# Reshaping a minibinder against a Symploca cupin

The binder covered a patch of a cupin domain-containing protein from an unclassified Symploca, spanning an N-terminal loop, a short helix and the neighboring strands. The surface mixed aromatic rings and prolines with polar and charged side chains, and the 90-residue minibinder met it mainly through helices 3 and 4.

Target sequence: MNPDSRIVESDTLNWETWLPEQQTDRGNVFWKTIISSDRTVSQDLTLGLAVIPPGEALHPHQHDQSEVYYILEGTGVMFLGKNEHAVKTGTAIYMPGNALHSLKNTGSKPLQFLYVFATDSFADITYRFNSQAQSNS

Starting binder: SSEEERLEELLRRVTRLVRSGEDVEEARSIFRELLREFGPQNSAIINLVAELSIDKSLSEPSRQIYYEIFQLFKEAKEGDKKFRLKVDNN

The two are predicted to dock like this:
Amino acid sequence: MNPDSRIVESDTLNWETWLPEQQTDRGNVFWKTIISSDRTVSQDLTLGLAVIPPGEALHPHQHDQSEVYYILEGTGVMFLGKNEHAVKTGTAIYMPGNALHSLKNTGSKPLQFLYVFATDSFADITYRFNSQAQSNS
Amino acid sequence: SSEEERLEELLRRVTRLVRSGEDVEEARSIFRELLREFGPQNSAIINLVAELSIDKSLSEPSRQIYYEIFQLFKEAKEGDKKFRLKVDNN
Repeated sequence: MNPDSRIVESDTLNWETWLPEQQTDRGNVFWKTIISSDRTVSQDLTLGLAVIPPGEALHPHQHDQSEVYYILEGTGVMFLGKNEHAVKTGTAIYMPGNALHSLKNTGSKPLQFLYVFATDSFADITYRFNSQAQSNS
Repeated sequence: SSEEERLEELLRRVTRLVRSGEDVEEARSIFRELLREFGPQNSAIINLVAELSIDKSLSEPSRQIYYEIFQLFKEAKEGDKKFRLKVDNN
């Protein structure tokens, strides 16, 4: 049975990560793309699952689309602009469009979280990592 | 193909060594061989590194061996970055 690709078993998906030339600026993160219109019959929303290994981070960045994180497991620190917030299982974070944000795993276990963008596809997203944005203040 | 069989063999050996929690130097050696032969952007290698990172069954010694594997993975990606920058500057 091949459903309309609207029901996805994430354990059948491959893990992804940044390209080598991107890793220094972006950090060490693994993810699975679960719902995205370039892969599923869907629109208006995406869903992904991400893992940040202990001591690693998704470095400061921004993008036009609003986004939600939901922490499934682990602990860490979420940065929203200049403010920091501890996160744990059950923490939800809303980022409005173009909000500067980052997430660091400060624990000894993997930090796993779902992420959702309000757009059709992850391919719509241009990630802007913040080495140059800090100079614009 | 024999290339696929080789990849699967090395992946199985690394996984077994990590799960054993013993013989960190052998695990490092075999994982270096994986990285050298197939590169750090090989999908099966990425899957192995990511799956072990979230494997709740790993003992503390196994997590320490995994950490060594992960450092090698990061080093290999840095090496690929340097090579690509030199080619682009041609």

All structures and binding effects here came from computation, not experiment.

## 1. K77→V

The binder's K77, on helix 4, hydrogen-bonded to the target's Q23 and W18 backbone. Our model estimated that K77→V sharply diminished binding relative to the starting design. Valine rested against target P20 and Q23, but its side chain cannot hydrogen-bond, which probably explained the loss.

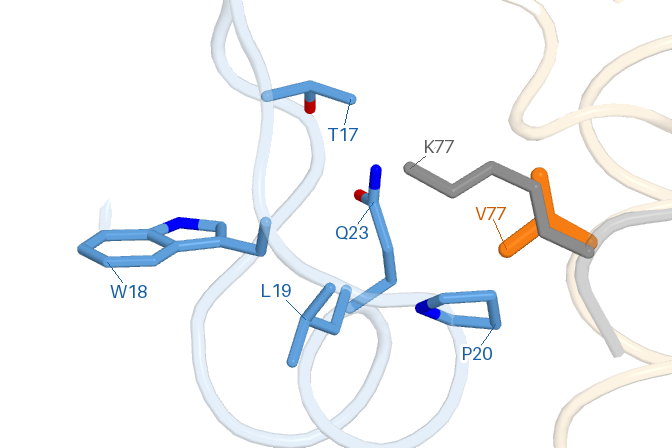
K77→V near target W18, P20 and Q23, with the old side chain gray, the new one orange and target residues blue. The close-ups each come from a single predicted structure, whose polar contacts are dashed; a bond that most other predictions lack is treated as absent in the text.

## 2. I46→V/N47→Q/E51→K/F73→M

On helix 3, I46, N47 and E51 surrounded the target's W15, with E51 also forming a salt bridge to target K32. Helix 4's F73 lay against target F30. Predicted affinity fell steeply. Valine lost W15, glutamine dropped a hydrogen bond to target N14, lysine only grazed W15, and methionine found no lasting partner. No single swap could be blamed.

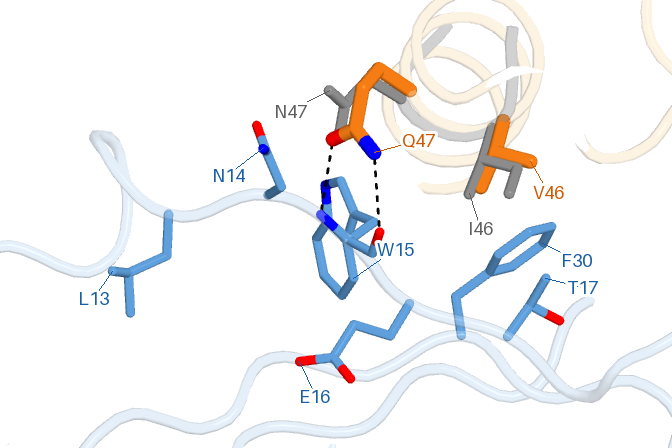
I46→V and N47→Q beside target N14, W15, T17 and F30.

## 3. Q71→E/D80→E/K81→G/L85→K

Along helix 4, D80 touched the target's P20, while K81 contacted P20 and E21 and hydrogen-bonded to T24. Q71 and L85 had no stable partners. This mutant's modelled hold was firmer, and it became the current lead.

E80 stayed on target P20, G81 gave up most of the lysine's contacts, and E71 remained unengaged. K85 reached target E21, plausibly a good charge match, and the binder's K74 gained a backbone hydrogen bond with target Q23. The credit belonged to the set.

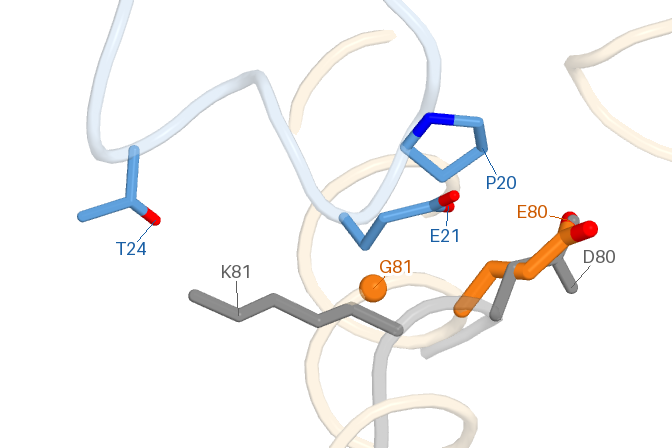
K81→G and D80→E near target P20, E21 and T24.

## 4. K74→R/E78→A/E80→K/G81→S

Helix 4's K74 engaged the target's Q23 and N28 and formed a salt bridge with E56. E78 brushed target Q23, E80 lay on P20, and G81 skimmed P20 and E21. Computed affinity worsened greatly. Arginine kept only the salt bridge, and K80 largely left P20. Serine's new hydrogen bond to the P20 backbone apparently could not compensate.

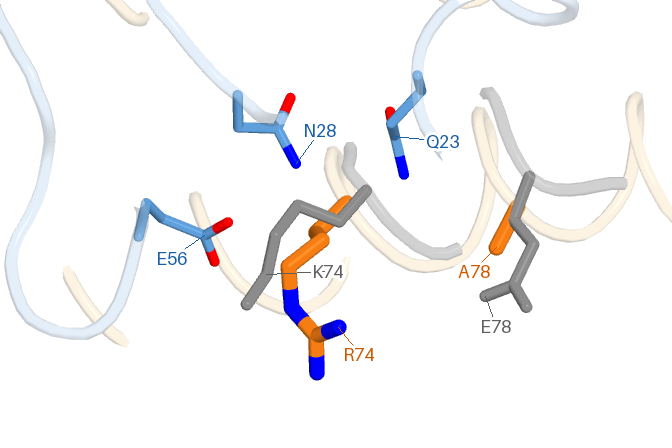
K74→R and E78→A near target Q23, N28 and E56.

## 5. K74→W

This mutant changed only the lysine linking target Q23, N28 and E56. The prediction was unfavorable. Tryptophan leaned on target Q23, N28 and F30, but the salt bridge and backbone hydrogen bond vanished, as did a bond between binder K77 and target T17. Extra packing seemed a poor trade for these polar links.

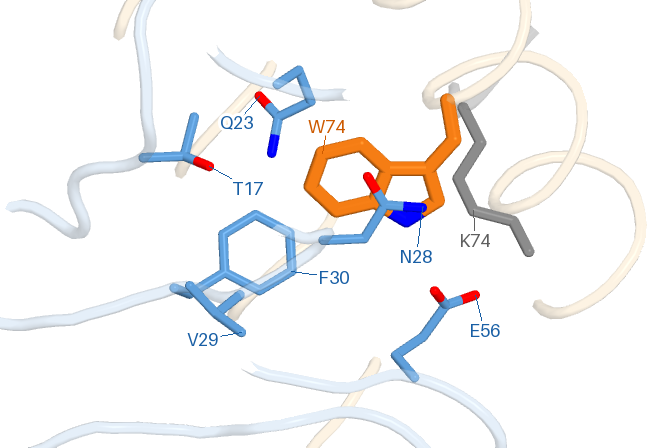
K74→W among target Q23, N28, F30 and E56.

## 6. K74→Y

Tyrosine replaced the same lysine, the partner of target E56. Expected binding dropped sharply. Y74 preserved the backbone hydrogen bond with target Q23 and the contact with N28, but not the salt bridge. The missing charge likely mattered, though the contacts did not explain why tyrosine fared worse than tryptophan.

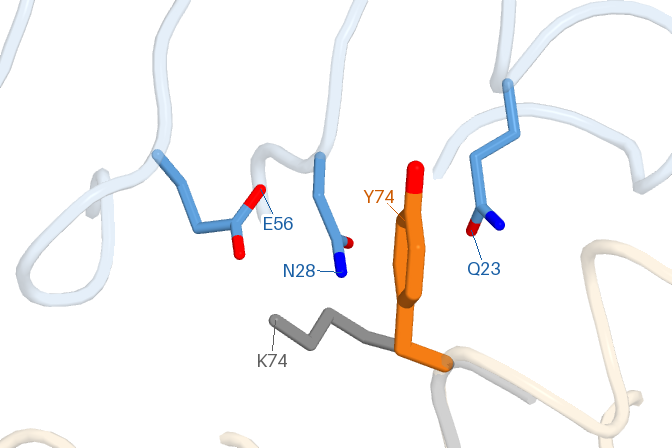
K74→Y beside target Q23, N28 and E56.

## 7. Y67→M

Helix 4's Y67 only grazed the target's P54 and S108. Our model estimated that binding hardly changed, and the current lead stayed. Methionine made no lasting contact, suggesting that the tyrosine had contributed little.

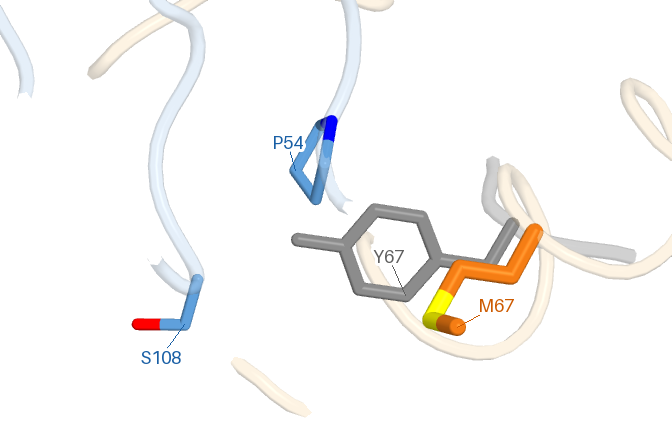
Y67→M near target P54 and S108.

## 8. N47→Y

The binder's N47 hydrogen-bonded to the target's N14 and W15 backbone. Predicted affinity showed a large decline from the current lead. Tyrosine lay against W15 without those bonds, while binder E51 lost target K32 and binder I54 lost target Q112. A small amide probably fitted this loop where a bulky ring disturbed its neighbors.

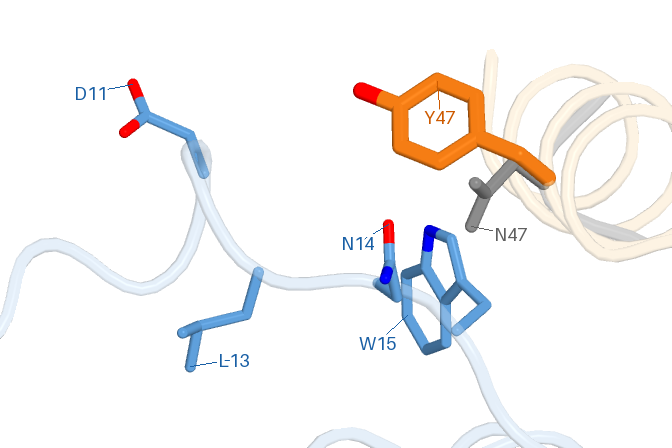
N47→Y beside target N14 and W15.

## 9. F70→I

Helix 4's F70 sat against the target's F30, P53 and E56. Judged against the current lead, the mutant's modelled hold was much looser. Isoleucine retained only P53, presumably because its shorter, branched side chain could not span the patch as a flat ring did.

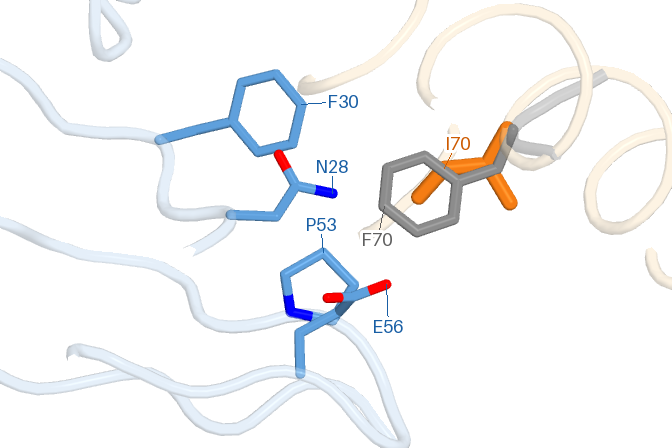
F70→I among target F30, P53 and E56.

## 10. K85→H

Near the binder's C-terminus, K85 touched the target's E21. Computed affinity was essentially maintained, and the swap was not kept. Histidine had no steady partner, so that contact appeared dispensable.

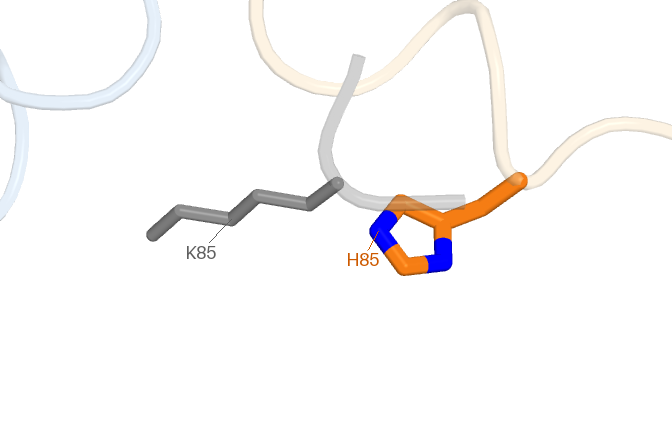
K85→H with the old binder laid onto the new pose, and no target residue close enough to draw.

## 11. K74→E

This swap reversed the charge of the binder lysine paired with target E56. The computed verdict was unfavorable. Glutamate hydrogen-bonded to target Q23 and N28 but sat near the like-charged E56, and binder V49, F70 and K77 each lost contacts. Repulsion plausibly contributed, yet tyrosine had fared worse, so charge alone did not explain this position.

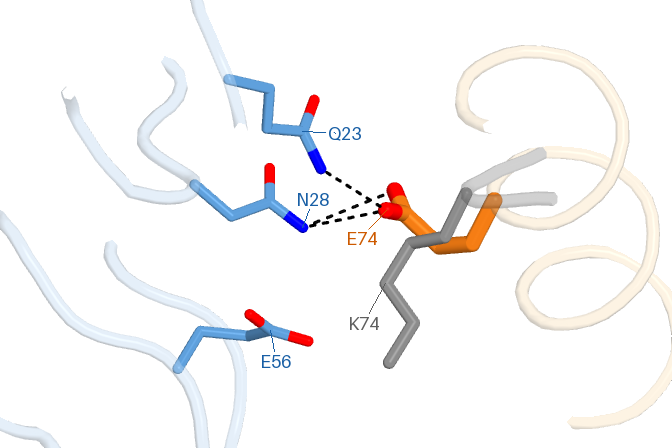
K74→E beside target Q23, N28 and E56.

## 12. K56→R

In the loop after helix 3, the binder's K56 formed a salt bridge with the target's E73. With arginine there, expected binding stayed about level, and the current lead stood. The bridge survived, suggesting that either positive side chain would serve.

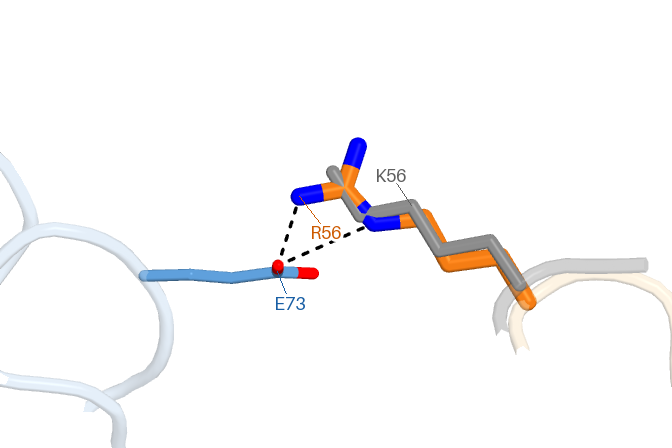
K56→R beside target E73.

## 13. E80→L

The binder's E80 rested on the target's P20. Our model estimated that E80→L boosted binding, making this mutant the current lead. Leucine kept that contact, and binder K77 now touched P20 too. Proline's nonpolar ring likely suited a hydrocarbon neighbor better than a carboxylate.

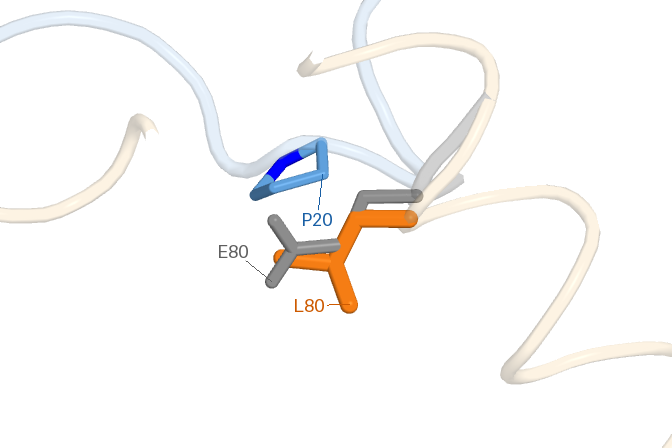
E80→L against target P20.

## 14. A50→V/E51→L/K56→M/F73→E

The binder's A50 nestled against target W15 and F30, and its F73 also met F30. Binder E51 and K56 bridged to target K32 and E73, respectively. Predicted affinity declined severely. The model could not place this mutant reliably, so its contacts were unknown. Removing salt bridges, crowding the alanine's site and putting charge beside an aromatic ring were all possible causes.

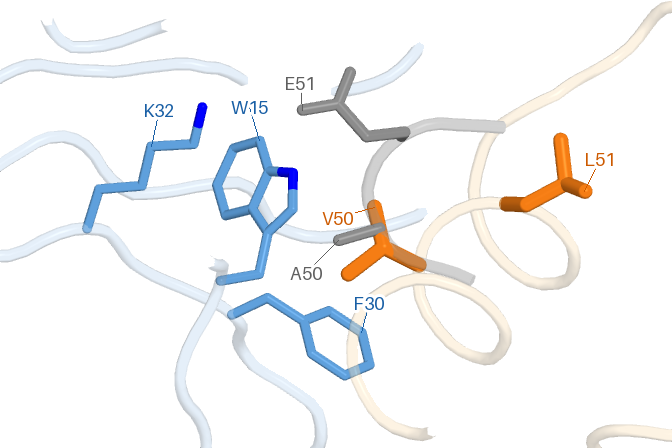
A50→V and E51→L near target W15, F30 and K32.

## 15. D23→N/A50→P/L80→D/G81→K

The binder's D23, in a loop, had no regular partner. A50 touched target W15 and F30, L80 covered P20, and G81 skimmed P20 and E21. This mutant's modelled hold was far looser than the current lead's.

K81 regained its original contacts, but D80 hardly reached target P20. Proline still touched both aromatics, yet may have distorted helix 3, since binder I46 lost target W15 and N47 lost its bond to target N14. The swaps' individual effects could not be separated.

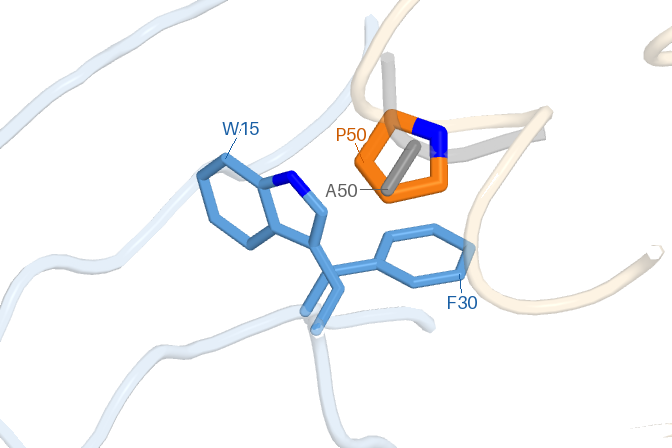
A50→P against target W15 and F30.

## 16. Y66→W

Helix 4's Y66 made no sustained contact with the target. With tryptophan there, computed affinity improved, and the swap was kept. The larger ring reached target P53, probably adding favorable aromatic packing against proline.

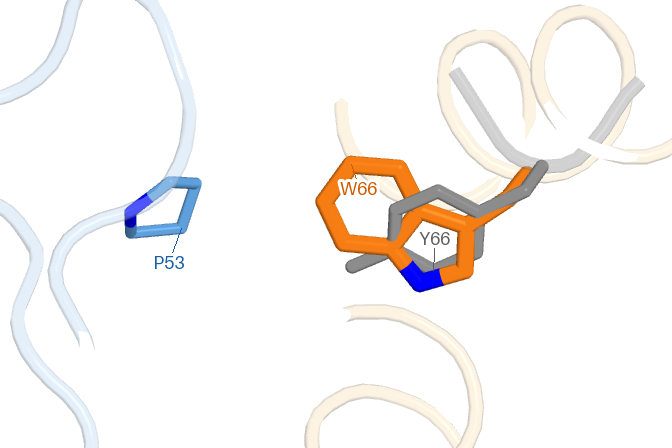
Y66→W beside target P53.

## What the predictions favored

The last mutant was the best overall, carrying Y66→W/Q71→E/D80→L/K81→G/L85→K. Its interface was modelled with confidence, and its predicted binding was far better than the starting design's.

Final binder: SSEEERLEELLRRVTRLVRSGEDVEEARSIFRELLREFGPQNSAIINLVAELSIDKSLSEPSRQIWYEIFELFKEAKEGLGKFRKKVDNN

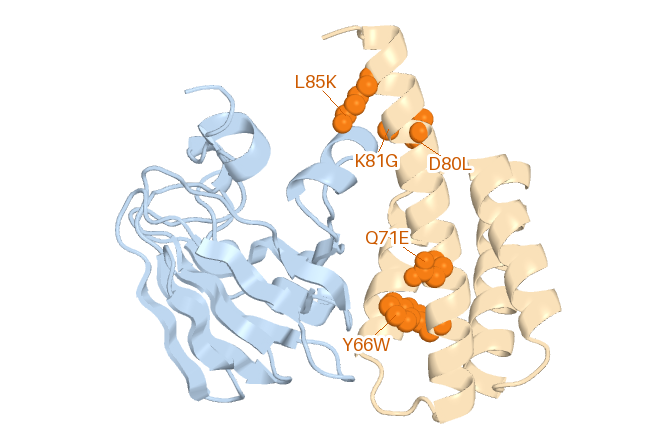
The final complex, with the target pale blue, the binder pale orange and side chains that differ from the start shown as orange spheres.

The predictions favored nonpolar cover for the target's prolines: leucine at binder position 80 for P20, tryptophan at 66 for P53, and phenylalanine at 70 spanning P53 and F30. Binder I46, V49, A50, I54 and F73 packed around target W15 and F30, though none was changed alone.

Polar anchors mattered too. The model preferred asparagine at binder position 47 for the target's N14–W15 loop, lysine at 77 for the T17 and W18 region, and lysine at 74 for Q23, N28 and E56. Binder E51 complemented target K32, and either lysine or arginine at 56 suited target E73. Binder positions 67 and 85 tolerated the swaps tried.

The changes to avoid, by these predictions, were trading the polar anchors for aromatic or hydrophobic side chains, placing an acid at binder position 74, and shrinking the ring at 70. Proline within helix 3 also looked risky, on less direct evidence.